The starting design was a 124-residue nanobody (VHH) against a DNA-binding transcriptional regulator.

Target sequence: MKQRPAPRESTDVAASLKMLSEALACLEAPGAVEAFLRDLCTPAELEAMSDRWRVVPLLVKGVPYREIHDLTQVSVTTIGRVARTLEHGAGGYAAALREQSSRPVESH

Starting nanobody: QVQLVETGGGLVQPGGSLRLSCTASGFAFGVYWMNWVRQAPGKGLEWLSLIHTDGDYTSYADSVKGRFTISRDNAKNTLYLQMNSLQPDDTAVYFCARNSFMLDDNGEFYISHWGQGTQVTVSS

Co-folded model of the target and the binder:
Amino acid sequence: MKQRPAPRESTDVAASLKMLSEALACLEAPGAVEAFLRDLCTPAELEAMSDRWRVVPLLVKGVPYREIHDLTQVSVTTIGRVARTLEHGAGGYAAALREQSSRPVESH
Amino acid sequence: QVQLVETGGGLVQPGGSLRLSCTASGFAFGVYWMNWVRQAPGKGLEWLSLIHTDGDYTSYADSVKGRFTISRDNAKNTLYLQMNSLQPDDTAVYFCARNSFMLDDNGEFYISHWGQGTQVTVSS
Repeated sequence: MKQRPAPRESTDVAASLKMLSEALACLEAPGAVEAFLRDLCTPAELEAMSDRWRVVPLLVKGVPYREIHDLTQVSVTTIGRVARTLEHGAGGYAAALREQSSRPVESH
Repeated sequence: QVQLVETGGGLVQPGGSLRLSCTASGFAFGVYWMNWVRQAPGKGLEWLSLIHTDGDYTSYADSVKGRFTISRDNAKNTLYLQMNSLQPDDTAVYFCARNSFMLDDNGEFYISHWGQGTQVTVSS
């Protein structure tokens, strides 16, 4: 079995991602975040990211995949990948949903 | 690692009440639909109740409607089942259960994780 290569110097990659994350975190208004994303991304990248985010709240509401596809035109394959990321990913989708909630008090 | 731990079971007389708790860890509890399920001695699994993420929707099996109340506290990562008017045929192991966002091999949503269960015994 081939051994994986020695880890690359992760400082540059981690530092670059951290710097990008910190820039985003400074942008508190939705319009500022949108402008930053438009400068950072191609139109195709924006569409792909927007598609994935549209799927997240629908999954949380329990909407069947076929209905999500009908509502969004996002492929079933992509819906499944978003579901896997929501369940097994880094927790970023769940964190964004929590921050968007305007109801800090539990219903019922 | 996903963990669901049920507590609050015990022995109670017919007509009595119990409140079960389920503490969740290792996942974002507040974004999942949660269920209570029970298994009576020698019987299969019986679904009892479902609650949506913010508690704005609940549903119940006919066998427990009006007697059992599901609720949740997302700040404490805890699911609850208030059981009133208990009868001997409510005797079972009660499980906390979490849905998956993914589909099984049959293309259907399924319960992906279960607690270890808590015993409820209703006996005079």

All structures and effects here were computed, by comparing predicted complexes, and none was measured. Numbering runs sequentially along each chain and follows no antibody scheme.

The nanobody sat across several target helices and a short loop. In CDR3, F101 lay against target L59, V60, A83 and L86, while its backbone hydrogen-bonded to target Y65 and E87. Target E87 also formed a salt bridge with binder R98 and a hydrogen bond with binder S100, and touched binder Y32 and M102. Binder L103 and F109 rested on target Y65. In CDR1, V31 met target A94 and L97, and W33 lay along target V60 to G62.

Each mutant was built on, and compared with, the best design so far, called the reference.

## Mutant 1: G30→E/T53→S

Binder G30, in CDR1, had no lasting contact with the target, and T53, in CDR2, only grazed target V60. The pair of mutations was predicted to improve binding, and this mutant became the reference.

E30 formed a salt bridge with target R98, while S53 remained at the fringe of target V60. The new charge pair is the likelier explanation, although neither mutation was tested alone.

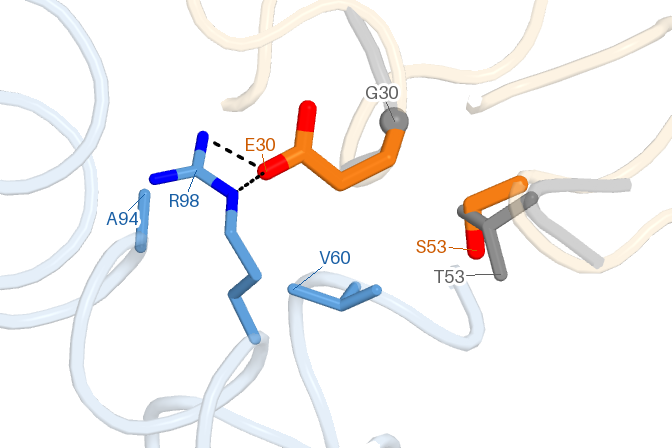
G30→E/T53→S near target V60, A94 and R98, with old side chains in gray, new ones in orange and target residues in blue. Only one of the repeated predictions is pictured each time, with dashes for its possible hydrogen bonds; the text follows the consensus of the predictions, so the two can differ.

## Mutant 2: W33→Q/M102→W

Binder W33 hydrogen-bonded to the backbone of target V60 and lay against target K61 and G62. Binder M102 covered target A83, R84 and H88. Carrying both mutations, the binder was severely impaired in predicted binding, and the reference stood.

The mutant could not be placed reliably on the target. Losing a broad indole surface at 33 or crowding one in at 102 could each have been responsible.

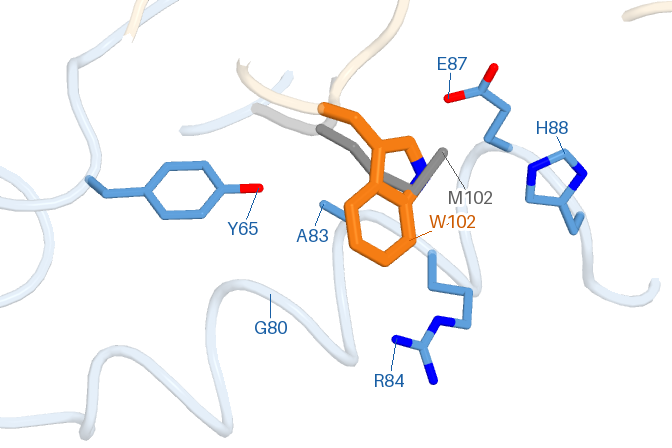
M102→W beside target A83, R84, E87 and H88.

## Mutant 3: S53→D/S100→N

Binder S53 brushed target V60, and binder S100 hydrogen-bonded to target E87. The predicted outcome was a large loss of affinity, so neither mutation was kept.

No dependable binding geometry emerged. Asparagine may not reproduce the short reach of the serine hydroxyl, and aspartate may be poorly solvated beside a valine, but the two effects could not be separated.

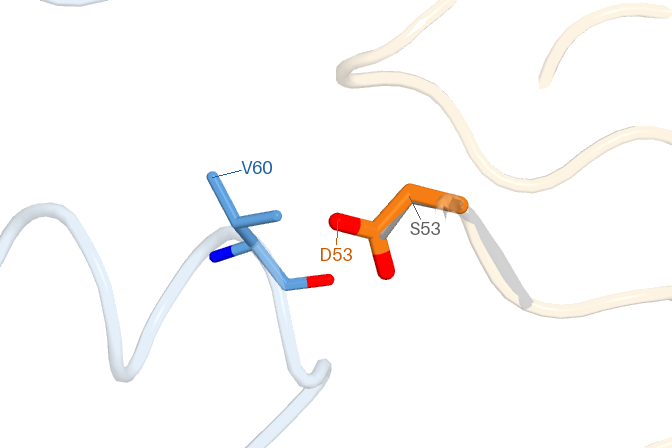
S53→D near target V60, overlaid on the reference pose.

## Mutant 4: V31→I/M102→L

Binder V31 touched target V60, A94 and L97, while binder M102 lay over target A83, R84 and H88. This variant was modelled to engage the target more strongly than the reference did, and replaced it.

I31 now met target V60 and L86, two of the residues around binder F101, and L102 retained target A83 and R84. The gain may reflect a snugger hydrophobic cluster or the lower flexibility of leucine relative to methionine.

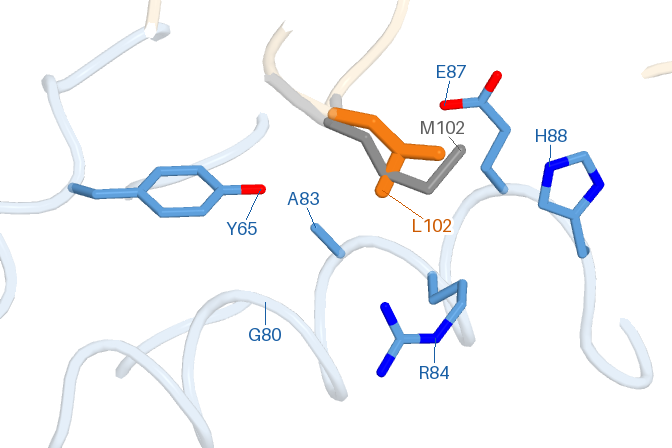
M102→L with target A83, R84, E87 and H88.

## Mutant 5: S100→K/F101→Y

Binder S100 bonded to target E87, and the ring of binder F101 occupied the patch formed by target L59, V60, A83 and L86. The mutant complex was predicted to hold together far less tightly than the reference, and was set aside.

Its arrangement was too uncertain to yield contacts. Lysine might have been too long for the serine site, and tyrosine would have brought a hydroxyl into largely nonpolar surroundings.

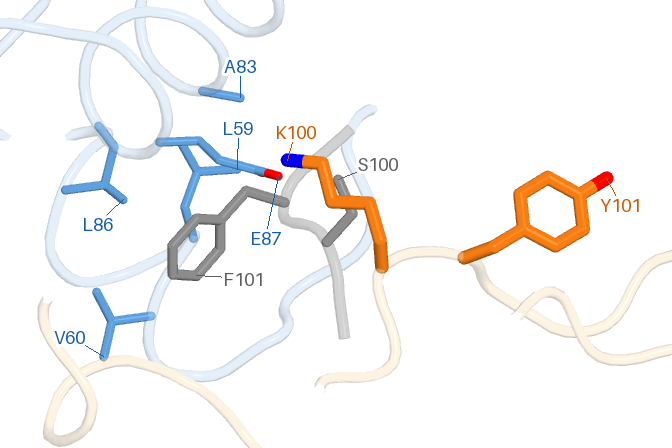
S100→K/F101→Y superimposed on the reference pose, with target L59, V60, A83, L86 and E87.

## Mutant 6: S100→R

Here the only change was to binder S100, a hydrogen-bond partner of target E87. The mutation greatly worsened computed binding and was dropped.

No convincing docked position was found. An arginine beside a glutamate looks attractive, but target E87 already paired with binder R98. The site probably had room for a small hydroxyl and not for a long cation, which would also fit the earlier lysine result.

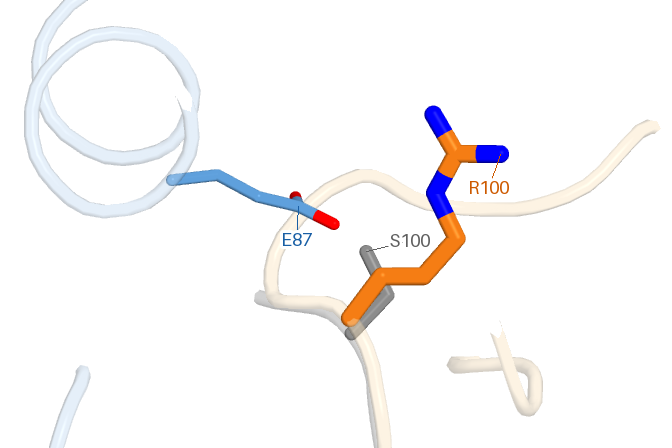
S100→R next to target E87.

## Mutant 7: F101→I/S112→E

Binder F101 filled the hydrophobic patch, whereas S112, late in CDR3, scarcely reached target E87. With these mutations, the binder was expected to bind far more weakly than the reference, which was retained.

The modelled placement was unreliable. Branched isoleucine may fit poorly where a flat ring had been, and a glutamate at 112 could repel target E87.

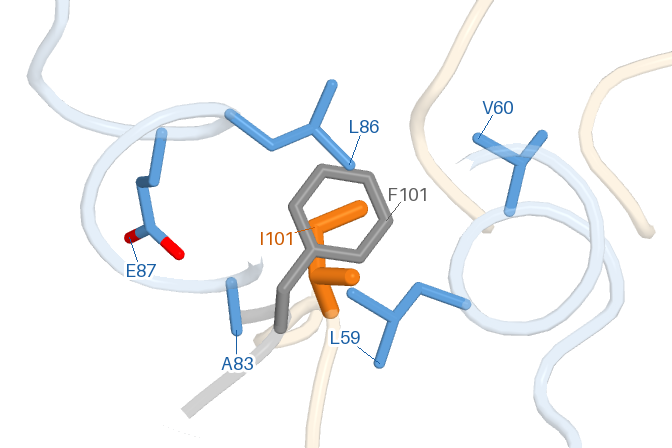
F101→I laid onto the reference pose among target L59, V60, A83 and L86.

## Mutant 8: F109→Y

In the reference, binder F109 leaned on target P64 and Y65. The prediction for this single mutation was a gain of affinity, and Y109 was carried forward.

The tyrosine lay against target G62, V63 and Y65 and hydrogen-bonded to the backbone of V63. Loops often leave backbone groups free for a partner, and the hydroxyl probably helped by satisfying one while the ring preserved the packing.

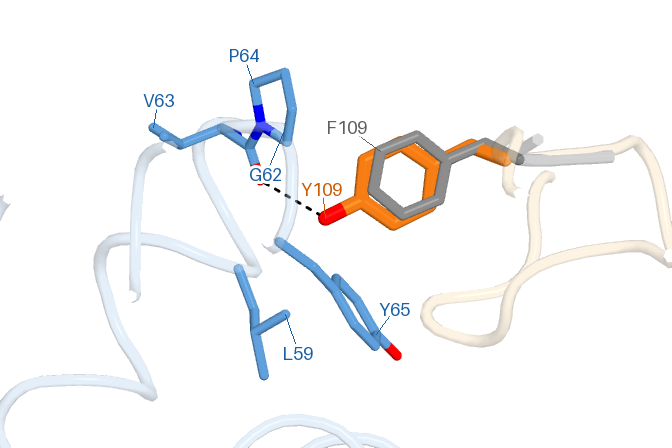
F109→Y alongside target G62, V63, P64 and Y65.

## Mutant 9: R98→H/F101→S

Binder R98 supplied the salt bridge to target E87, and binder F101 covered the hydrophobic patch. In the prediction, this variant engaged the target much less strongly than the reference did, and it went no further.

It had no well-defined position on the target. Histidine is shorter than arginine and mostly neutral, and serine offers little nonpolar surface, so two central interactions were probably lost together.

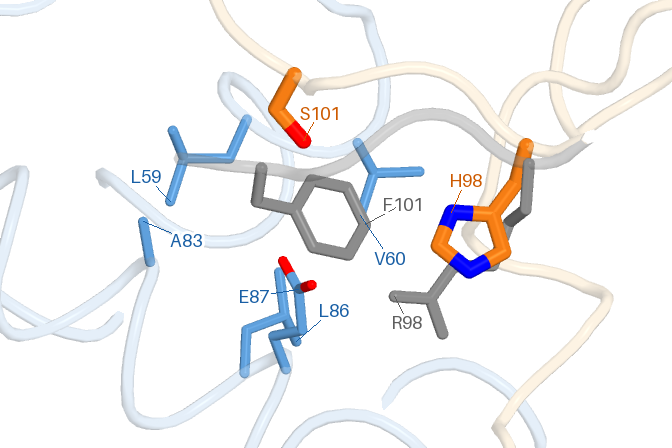
R98→H/F101→S overlaid on the reference pose, with target L59, V60, A83, L86 and E87.

## Mutant 10: E30→D/S100→R

Binder E30 paired with target R98, and binder S100 with target E87. The resulting complex was computed to be far weaker than the reference, so both mutations were discarded.

No trustworthy contacts could be read. S100→R had caused a large predicted loss by itself, so this result said little about aspartate at 30.

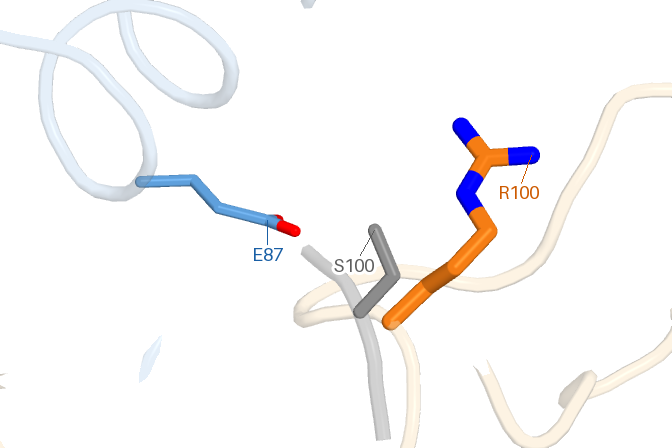
S100→R near target E87, placed on the reference pose.

## Mutant 11: E30→D/Y109→F

Binder E30 made the salt bridge to target R98, and binder Y109 lay along the target loop, bonded to the backbone of V63. Together the mutations worsened predicted binding, leaving the reference in place.

D30 kept the salt bridge. F109 touched target G62 through Y65 but could not make the hydrogen bond. Given mutant 8, the missing hydroxyl was the likely cause, though the shorter acid may have contributed.

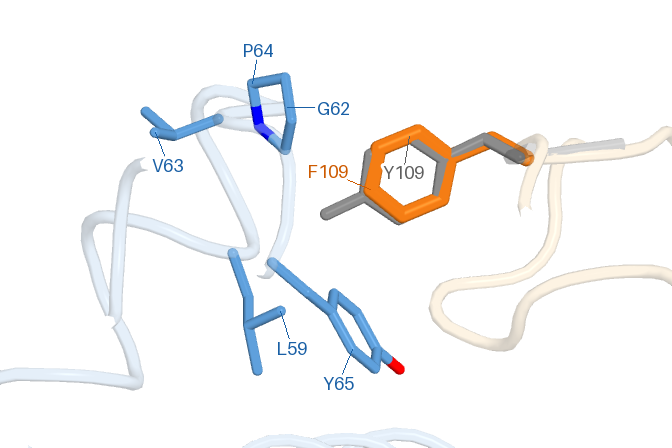
Y109→F against target G62, V63, P64 and Y65.

## Mutant 12: W33→L/F101→L

Binder W33 spanned target V60 to G62, and binder F101 contacted target L59, V60, A83 and L86. Carrying two leucines instead, the binder was impaired in modelled binding and was not adopted.

L33 touched only target G62. L101 kept the backbone hydrogen bonds to target Y65 and E87, but its packing shrank to target L86. Binder S53 gained a hydrogen bond to the backbone of target V60, apparently too little to offset the loss of two aromatic side chains.

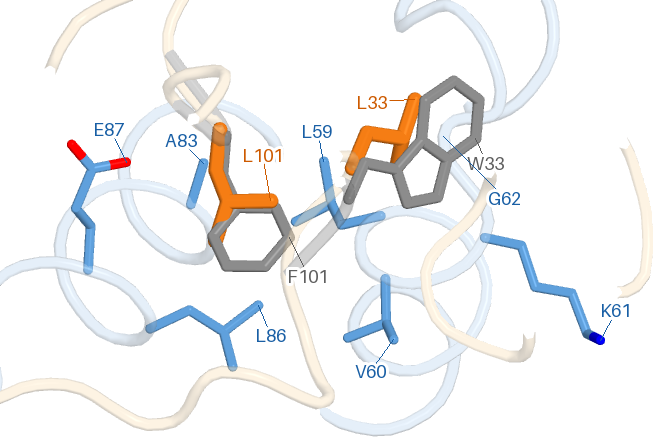
W33→L/F101→L with target L59, V60, K61, G62, A83 and L86.

## Mutant 13: S53→Y/Y109→T

Binder S53 made only glancing contact with target V60, while binder Y109 both covered and hydrogen-bonded to the target loop. The computed result was a loss of affinity, and the reference was unchanged.

Y53 reached target V60 and K61, but T109 made no persistent contact. Threonine was probably too short to reach the loop, and any benefit from the added packing at 53 did not compensate.

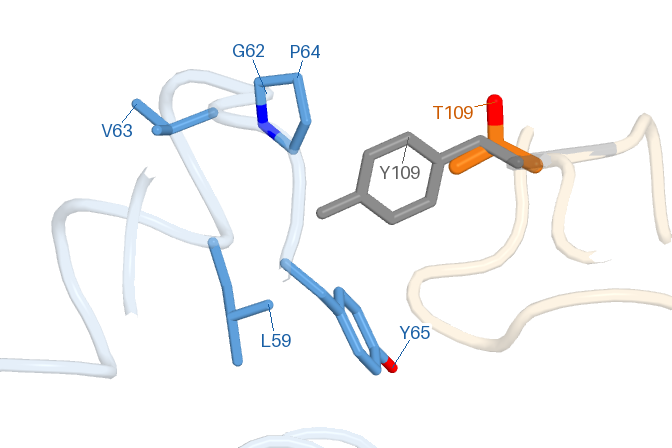
Y109→T near target G62, V63, P64 and Y65.

## Mutant 14: I31→L/L102→Y

Binder I31 sat against target V60 and L86, and binder L102 against target A83 and R84. This variant was predicted to engage the target far less strongly than the reference did, and was rejected.

L31 kept target V60 but exchanged L86 for A94 and L97. Y102 left target A83 and lay over R84, E87 and H88. Both thus gave up a contact with the patch around binder F101, and the tyrosine may also have disturbed the polar network at target E87.

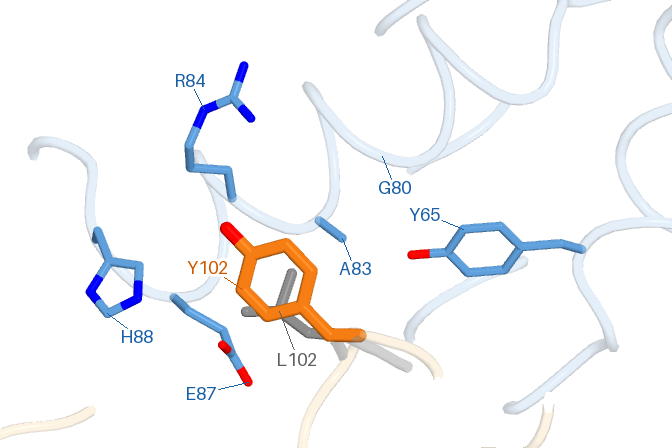
L102→Y beside target A83, R84, E87 and H88.

## Mutant 15: Y32→R/R98→N

Binder Y32 rested against target E87, and binder R98 balanced that residue's charge. The complex with this variant was expected to be much less tight than the reference, and neither mutation was retained.

R32 took over the salt bridge, while N98 had no stable target contact. Binder L102 gained contact with target E87, but binder S100 lost its hydrogen bond there. Binder I31 and Y109 also lost their packing against target L86 and V63, respectively. Supplying the charge from another loop apparently did not preserve the surrounding geometry.

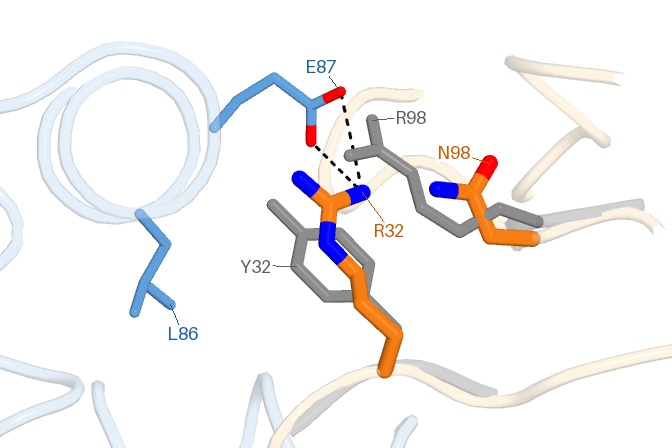
Y32→R/R98→N with target L86 and E87.

## Mutant 16: H52→S/Y110→K

Neither binder H52, in CDR2, nor Y110, in CDR3, consistently touched the target. Changing the two improved predicted binding, and the mutant became the reference.

S52 and K110 made no regular contact either. However, binder S53 gained a hydrogen bond to the backbone of target V60, and binder Y109 extended its packing to target L59. The mutations may have let their neighbours settle closer, but the contacts did not show how, or which one mattered.

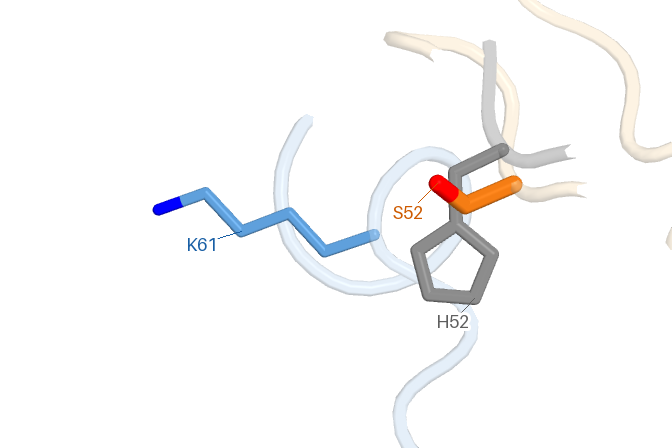
H52→S near target K61.

## The resulting design

Mutant 16 was the best design overall. It carried G30→E/V31→I/H52→S/T53→S/M102→L/F109→Y/Y110→K and was predicted to bind far better than the starting design, with a confidently modelled interface.

Final nanobody: QVQLVETGGGLVQPGGSLRLSCTASGFAFEIYWMNWVRQAPGKGLEWLSLISSDGDYTSYADSVKGRFTISRDNAKNTLYLQMNSLQPDDTAVYFCARNSFLLDDNGEYKISHWGQGTQVTVSS

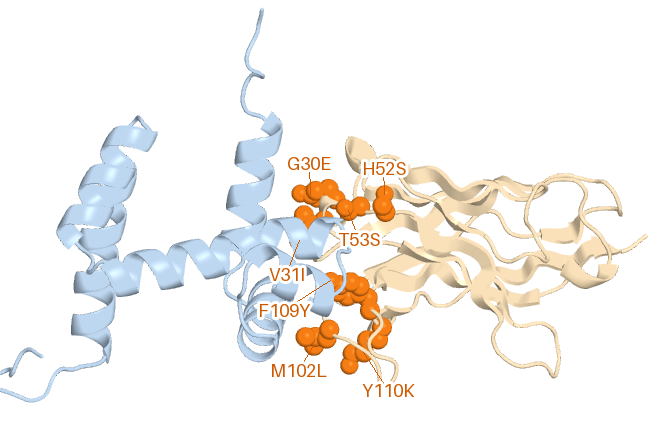
The whole final complex, with the target in pale blue, the binder in pale orange and side chains that differ from the start as orange spheres.

## What the predictions favored

The predictions favored a hydrophobic core beside a closely fitted polar site. Binder F101 covered target L59, V60, A83 and L86, flanked by the medium-sized aliphatic residues I31 and L102. Target E87 was best served by binder R98 for charge, S100 for a short hydrogen bond and Y32 for packing.

Along the target loop, they favored aromatic side chains that also bond to backbone: binder W33 to target V60, and binder Y109 to target V63. Tyrosine at 109 was the only gain traced to a single mutation. At the rim, the preferred designs had an acid at binder position 30 facing target R98, serines at binder 52 and 53, and lysine at 110, all introduced in paired mutations.

The clearest thing to avoid was arginine at binder position 100, and mutants with lysine or asparagine there also fared very poorly. On the less direct evidence of paired mutations, the predictions also disfavored replacing binder W33, R98 or F101, putting a bulky aromatic at 102, or shortening the side chain at 109.